User: The target is a DUF2294 family protein from Bacillaceae, possibly a single domain of it. What site does this 94-residue minibinder face?

Target: MNETSSEIEIRTLKRDIAQVYNRVNQEFYATGVRSQRVDVYDDRIIIFAKHKRVTAFKALSKNFWELTTYADAALIVEFKIKLKKIVEDVTGMKVISVLKDYDPESEDAVCVVIFDEKIL

Starting binder: NPGEDRKKILELAKEIVEKIRELLGEDGEEEVKEIIEVAKELAKNPTKEVIQLLKDLLKVLRIFKEEGGDHKIQVKILLRLFIRELRRMRDAQQ

A model of the two together, with the target as the first chain:
């Protein structure tokens, strides 16, 4: 069963993005992802992942729960900046936007990388 | 007891500086300067809220140290947020 050239390019892209995402996750969360799925659609890549929250952030008292919220949000902001740069470097494509959210309770993450043109 | 609270703030600040240097080395010296500056100002009008925030920061830094490995990004993000909150508390005293 032979893949087309386009199917090979998309599979290679998915693998490369998965590797990059995991590397950035190790940097910002001090852990890799436990599971991950990468989908390609039109001009965007969609990444679903599961990973642990930064353990030390759990130690903040409930009197300063706003700091915990800000710390989680600040991680996401910095993660998006780094991911955009590395994805552009690896793919040679222009990234318009990175959208990301993380739920510490379920440990679920979603990330969408939007390019300035169709991927194929 | 304001005298004791002032001393506690300054002692916590010293311990925090030691942990920042252990975790970040020279990369943490800007944050060290900012912590020392704001802690000295807050010690002039000490509050239990400031003491608790400093205790929380020290506790978190100790956890990063105990975990081992490289946490420089996480530590710098956290320090920036704590310094901002400490400055907000200082400014609220005026």

Advisor: A mostly helical, largely nonpolar surface that includes target Phe28, Val54, Ala56, Phe57, Leu60, Phe64, Ala71 and Leu75. Binder helices 3 and 4 lie against it. All structures and outcomes here are computed, not measured. Each variant is compared with the template, the best design so far.

User: Binder Glu49 has no steady target contact, and Val60 rests on target Leu60. True or false: arginine in place of Glu49, with alanine in place of Val60, would boost affinity.

Advisor: True, predicted affinity goes up sharply, and this becomes the template. Arg49 meets target Phe64 and hydrogen-bonds to the backbone of target Asn63, while Ala60 only grazes the surface. The new bond, reduced crowding or both may help.

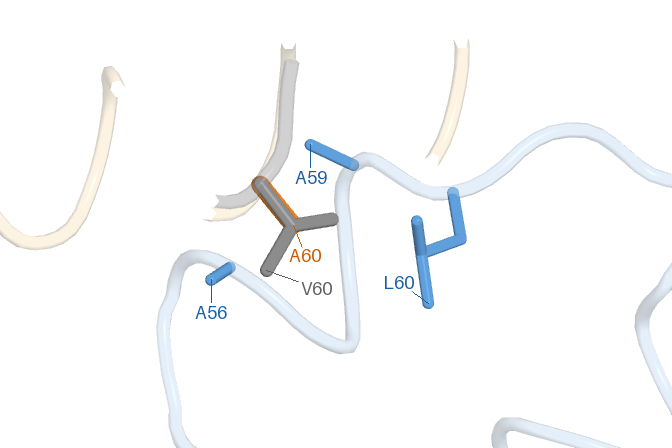
Alanine (orange) in place of Val60 (gray), with target Ala56, Ala59 and Leu60 in blue. These views use one predicted model apiece and draw its polar contacts as dashes; the discussion ignores those that don't recur across predictions.

User: Binder Arg49 holds target Asn63 and Phe64, and Leu78 touches target Phe57. True or false: tyrosine in place of Arg49, with valine in place of Leu78, would favor binding.

Advisor: False; the pair is predicted to disfavor it. Both target phenylalanines stay in contact, but the backbone hydrogen bond goes. That loss or valine's shorter reach could be responsible.

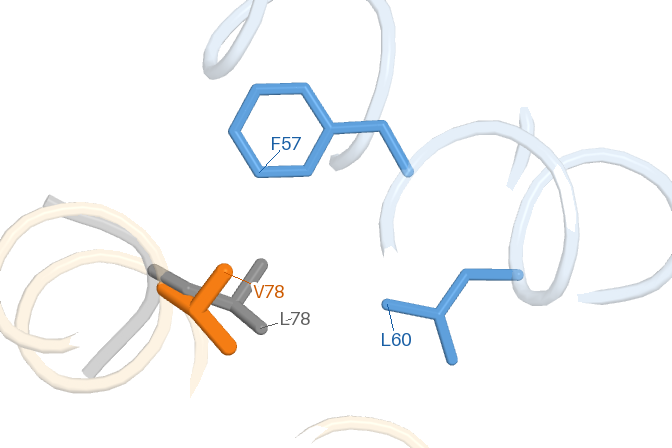
Valine in place of Leu78, near target Phe57 and Leu60.

User: Binder Asp56 hydrogen-bonds to target Ser61. With lysine in place of Asp56, and phenylalanine in place of Leu78 against target Phe57, is binding predicted to strengthen?

Advisor: No, it appears weaker. Lys56 lies on target Leu60 and Phe64 without that bond, and Phe78 reaches target Phe57, Leu60 and Ala71. Wider contact need not mean better fit, though neither change is isolated.

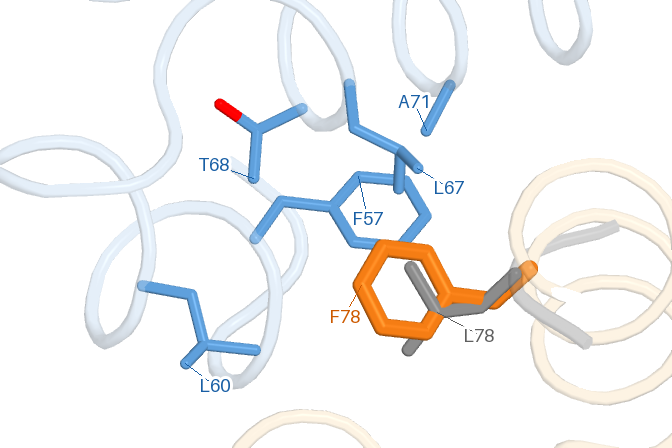
Phenylalanine in place of Leu78, among target Phe57, Leu60 and Ala71.

User: Binder Glu67 hydrogen-bonds to target Thr55. What happens to predicted affinity with alanine in place of Glu67?

Advisor: It falls. Alanine makes no lasting contact and its methyl group cannot accept a hydrogen bond, which suggests this polar link matters.

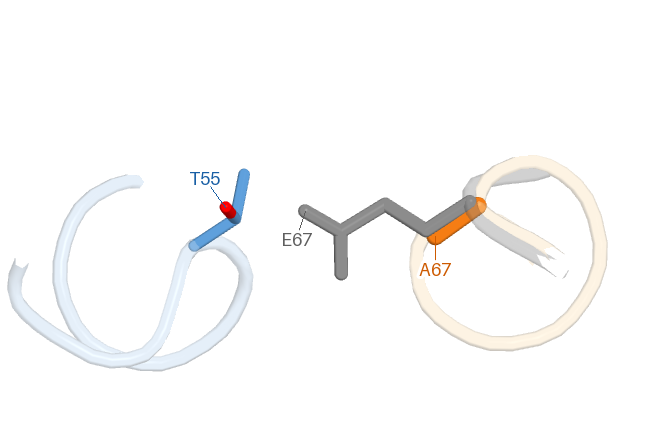
Alanine in place of Glu67, beside target Thr55.

User: Binder Phe64 covers target Val54 and Ala56, and Leu78 meets target Phe57. Is leucine in place of Phe64, with isoleucine in place of Leu78, harmful or helpful?

Advisor: Very harmful, as modelled. Ile78 still touches target Phe57, but Leu64 keeps only target Ala56. Losing the broad ring may explain part of the drop.

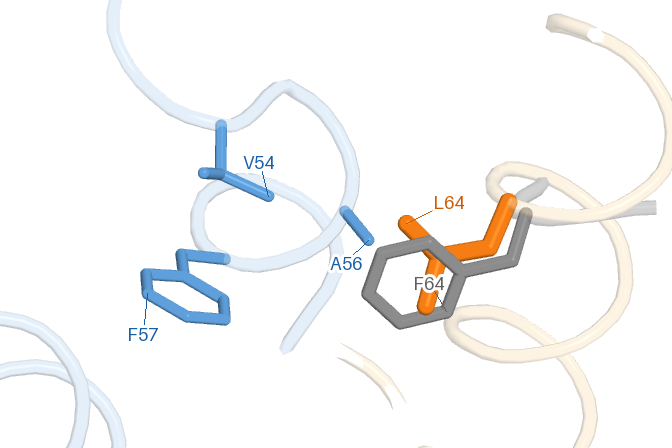
Leucine in place of binder Phe64, near target Val54, Ala56 and Phe57.

User: Binder Ala60 just brushes target Ala56 and Leu60. Would serine in place of Ala60 be preferred?

Advisor: No, the template is expected to bind better. Serine touches target Ala56 and hydrogen-bonds to its backbone, but that may not repay the cost of stripping water from a hydroxyl.

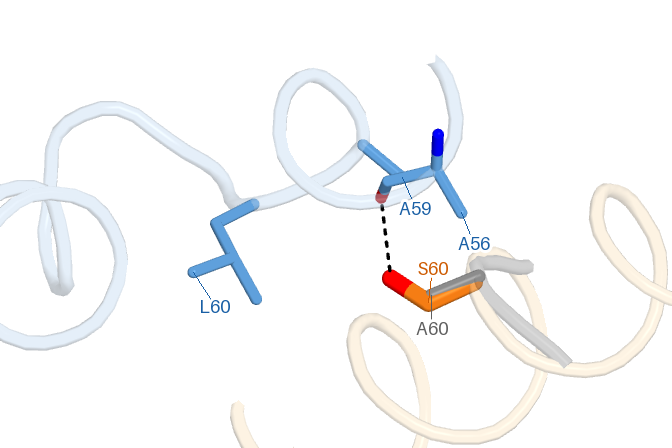
Serine in place of Ala60, facing target Ala56, Ala59 and Leu60.

User: True or false: tryptophan in place of binder Phe64, which sits on target Val54 and Ala56, would raise affinity.

Advisor: True, predicted affinity goes up, and Trp64 joins the template. It keeps both contacts and adds target Phe57, so the larger ring probably fills this nonpolar patch better. Binder Gln74 also shifts a backbone hydrogen bond from target Glu27 to Tyr29.

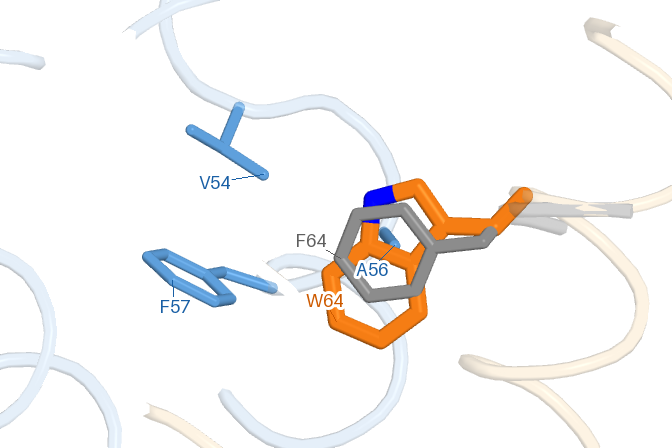
Tryptophan in place of binder Phe64, with target Val54, Ala56 and Phe57.

User: Binder Ala60 now rests on target Ala56, and Leu78 on target Phe57. True or false: tyrosine in place of Ala60, with phenylalanine in place of Leu78, would favor binding.

Advisor: False; predicted binding is far poorer. No reliable arrangement of the complex emerges, so contacts cannot explain it. The added rings may simply be too bulky.

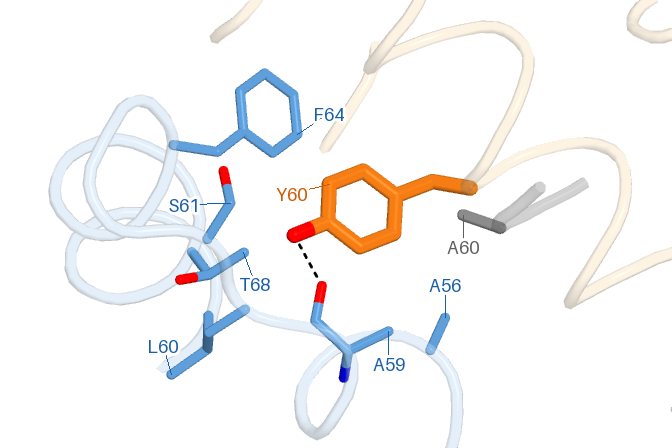
Tyrosine in place of Ala60, with target residues including Ala56, Ala59 and Leu60.

User: Is a variant with glycine in place of Leu78, the neighbor of target Phe57, predicted to bind more strongly?

Advisor: No, it appears to bind more weakly. Gly78 has no stable contact with the target. Removing the side chain probably leaves a gap, and glycine may also loosen helix 4.

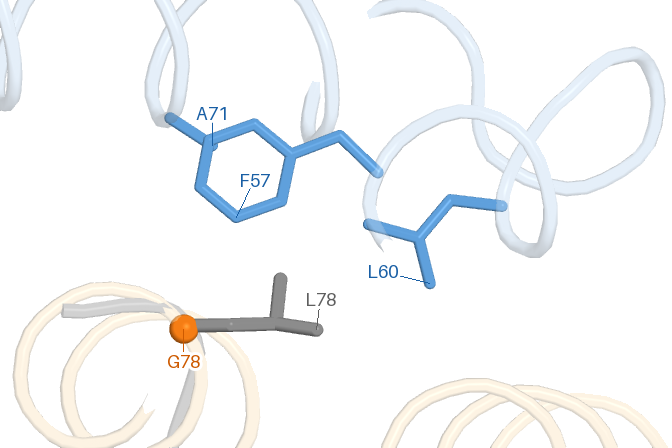
Glycine in place of Leu78, near target Phe57, Leu60 and Ala71.

User: Binder Gln74 hydrogen-bonds to the backbone of target Phe28 and Tyr29, while Ile77 touches target Ala71, Ala74 and Leu75. How does affinity respond to methionine in place of Gln74, with phenylalanine in place of Ile77?

Advisor: Predicted affinity falls steeply. Met74 lies against target Phe28, Val54 and Leu75 without those bonds, and Phe77 keeps isoleucine's partners. The missing amide, crowding by the ring or both may be to blame.

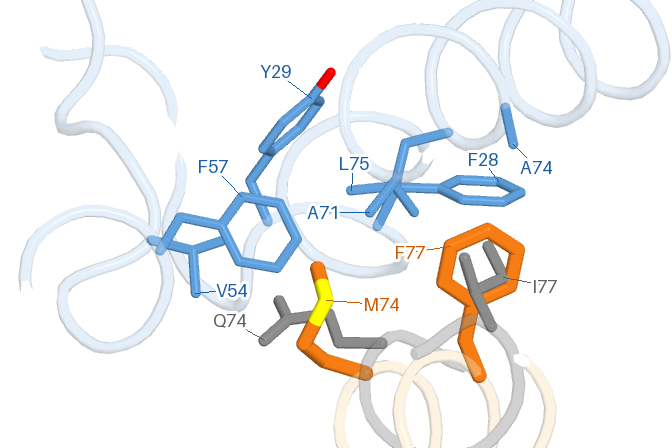
Methionine in place of Gln74 and phenylalanine in place of Ile77, near target Phe28, Tyr29, Val54 and Leu75.

User: Does methionine in place of Ala60, next to target Ala56, harm or help the complex?

Advisor: It is predicted to harm it. Met60 reaches target Ala56 and Phe57, but nearby contacts rearrange, with binder Ile63 leaving target Thr55. There seems to be little room for a long side chain.

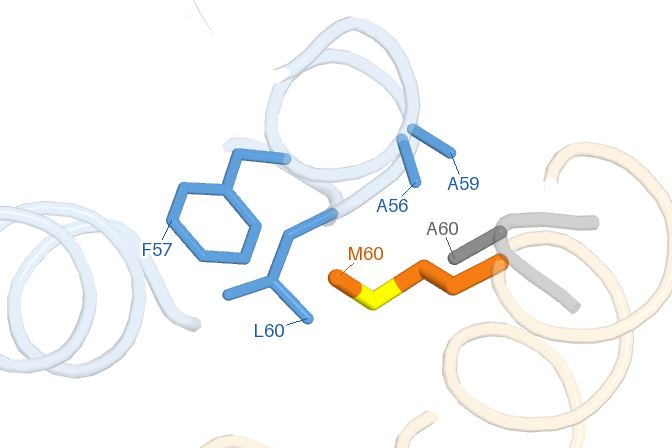
Methionine in place of Ala60, beside target Ala56, Phe57 and Leu60.

User: Would phenylalanine in place of Gln74, which bonds to the target backbone and touches target Val54, be preferred over the template?

Advisor: No, the template binds far better in the predictions. Phe74 loses the hydrogen bonds and settles on target Val54, Ala56 and Phe57, while binder Trp64 loses the latter two. The rings apparently compete for one patch.

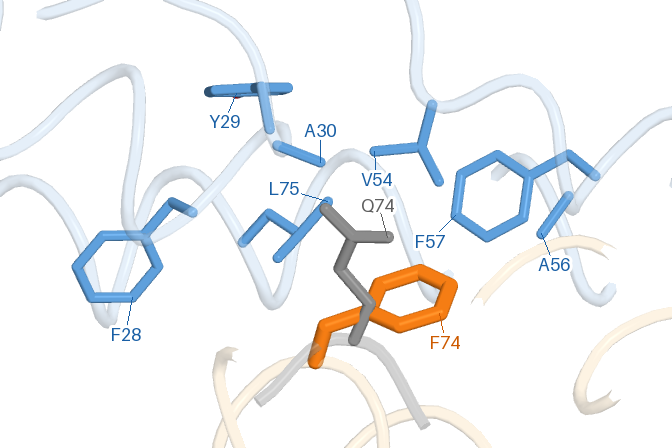
Phenylalanine in place of Gln74, among target Phe28, Tyr29, Val54, Ala56 and Phe57.

User: Binder Trp64 spans target Val54, Ala56 and Phe57, and Ile73 touches target Glu27 and Phe28. True or false: leucine in place of Trp64, with tyrosine in place of Ile73, would boost affinity.

Advisor: False; computed affinity drops a long way. Tyr73 meets target Phe28 and Leu75 and hydrogen-bonds to target Glu78, but Leu64 retains only target Ala56. Lost aromatic packing plausibly contributes.

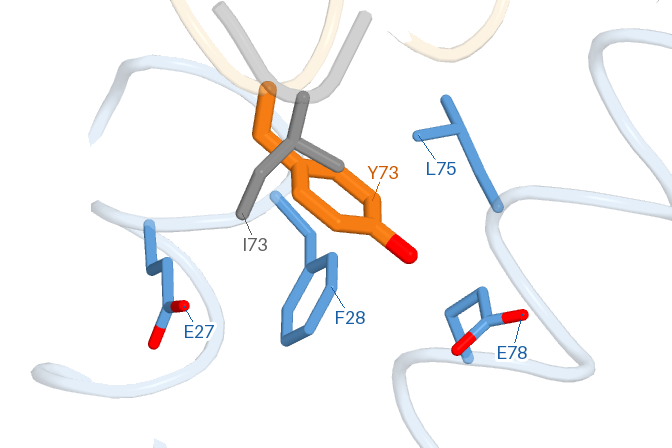
Tyrosine in place of Ile73, with target Glu27, Phe28, Leu75 and Glu78.

User: True or false: tyrosine in place of Ile77, which lies on target Ala71, Ala74 and Leu75, would favor binding.

Advisor: False; it is expected to disfavor binding strongly. Tyr77 keeps target Ala74 and hydrogen-bonds to target Glu78, but leaves the other two. The new bond seems a poor trade for that nonpolar fit.

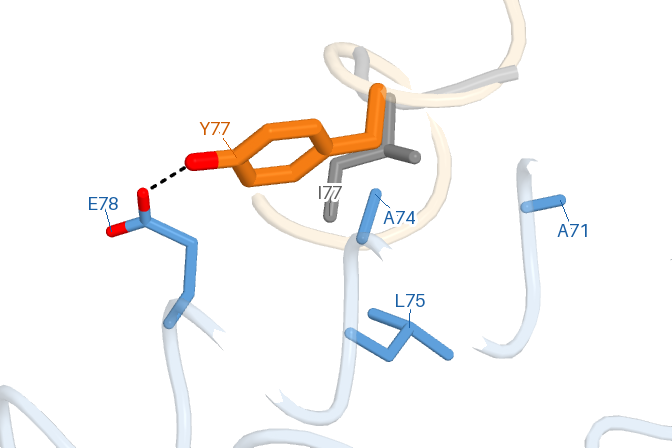
Tyrosine in place of Ile77, near target Ala71, Ala74, Leu75 and Glu78.

User: With isoleucine in place of Trp64, over target Val54, Ala56 and Phe57, is binding predicted to be stronger?

Advisor: No, it appears weaker. Like leucine, isoleucine reaches only target Ala56, suggesting that this position needs breadth as well as hydrophobicity.

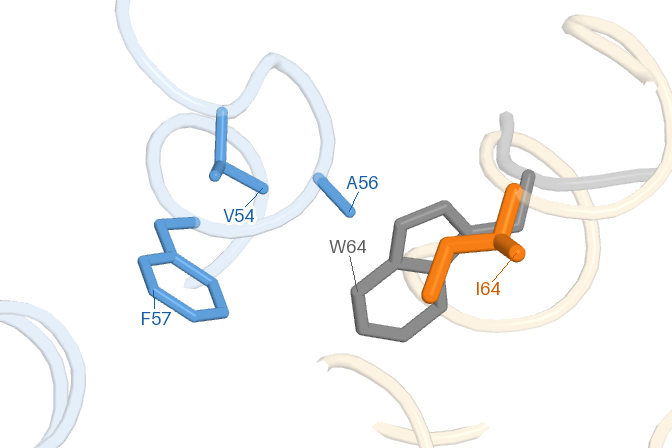
Isoleucine in place of Trp64, facing target Val54, Ala56 and Phe57.

User: Binder Glu67 bonds to target Thr55, and Ile73 contacts target Glu27 and Phe28. Describe the effect of histidine in place of Glu67, with phenylalanine in place of Ile73.

Advisor: Predicted affinity falls greatly, and the binder's placement is too uncertain to read contacts. The earlier alanine variant suggests that losing Glu67 plays a part.

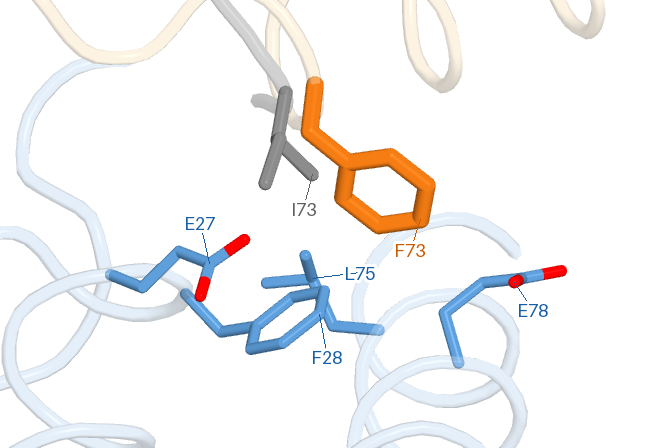
Phenylalanine in place of Ile73, with target Glu27, Phe28, Leu75 and Glu78.

User: Binder Ile77 sits on target Ala71, Ala74 and Leu75, while Phe82 skims target Leu67. Is valine in place of both Ile77 and Phe82 harmful or helpful?

Advisor: Helpful, by prediction, and both changes enter the template. Val77 keeps target Ala71 and Leu75, and Val82 lightly brushes target Leu60 and Leu67. Smaller side chains may seat helix 4 more easily, but the contacts do not explain the gain or show which change supplies it.

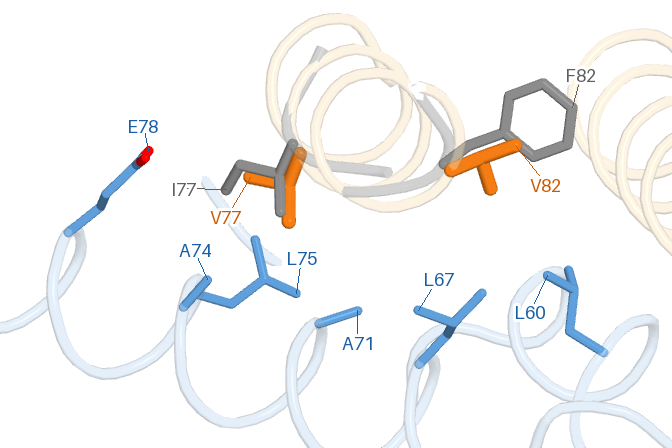
Valine in place of Ile77 and Phe82, near target Leu60, Leu67, Ala71 and Leu75.

User: Binder Ile63 touches target Ala56, and Trp64 covers target Val54, Ala56 and Phe57. Would valine in place of Ile63, with lysine in place of Trp64, be preferred?

Advisor: No, the template is predicted to bind much better. Both new residues touch only target Ala56. A charged, flexible lysine is probably a poor substitute for a ring on this nonpolar patch, though valine may contribute too.

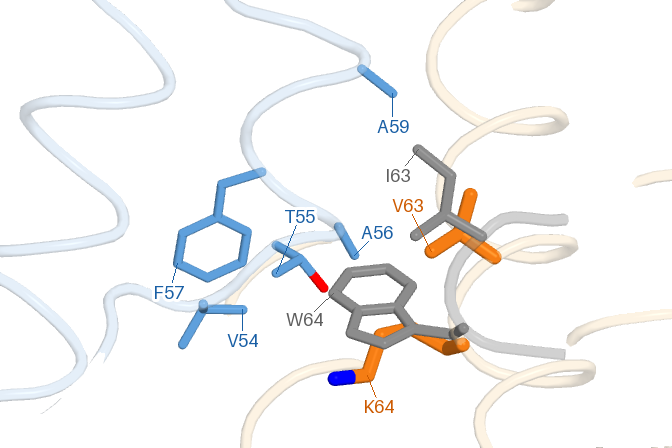
Valine in place of Ile63 and lysine in place of Trp64, beside target Val54, Ala56 and Phe57.

User: Which design is best overall?

Advisor: The one carrying Arg49, Ala60, Trp64, Val77 and Val82. It is predicted to bind far better than the start, and its interface is modelled with confidence.

Final binder: NPGEDRKKILELAKEIVEKIRELLGEDGEEEVKEIIEVAKELAKNPTKRVIQLLKDLLKALRIWKEEGGDHKIQVKVLLRLVIRELRRMRDAQQ

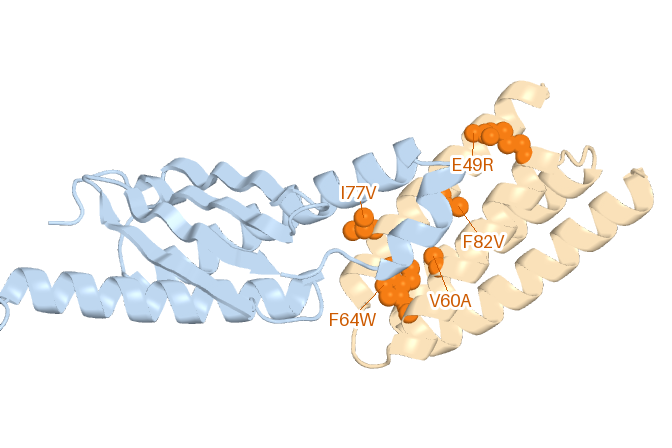
The final complex, with the target pale blue, the binder pale orange and side chains that differ from the start as orange spheres.

User: What does this target want from a binder?

Advisor: On binder helix 3, the predictions favor a broad aromatic at 64, preferably tryptophan, over target Val54, Ala56 and Phe57. They also favor a small, nonpolar alanine at 60 and keeping glutamate at 67, although its bond to target Thr55 is not evident in the final model. Arg49 and Asp56 lie against target Phe64, with support only from paired changes.

On helix 4, they favor glutamine at 74 to bond with the backbone of target Phe28 and Tyr29, leucine at 78 against target Phe57, and a compact nonpolar residue at 77 against target Ala71 and Leu75. Binder Ile73 and Leu81 extend the packing, and 82 needs no ring.

They argue against bulk or a hydroxyl at 60, nonaromatic residues at 64, glycine at 78, and rings at 74, 77 and possibly 73 and 78. A new hydrogen bond is not expected to help if it costs the nonpolar fit around it.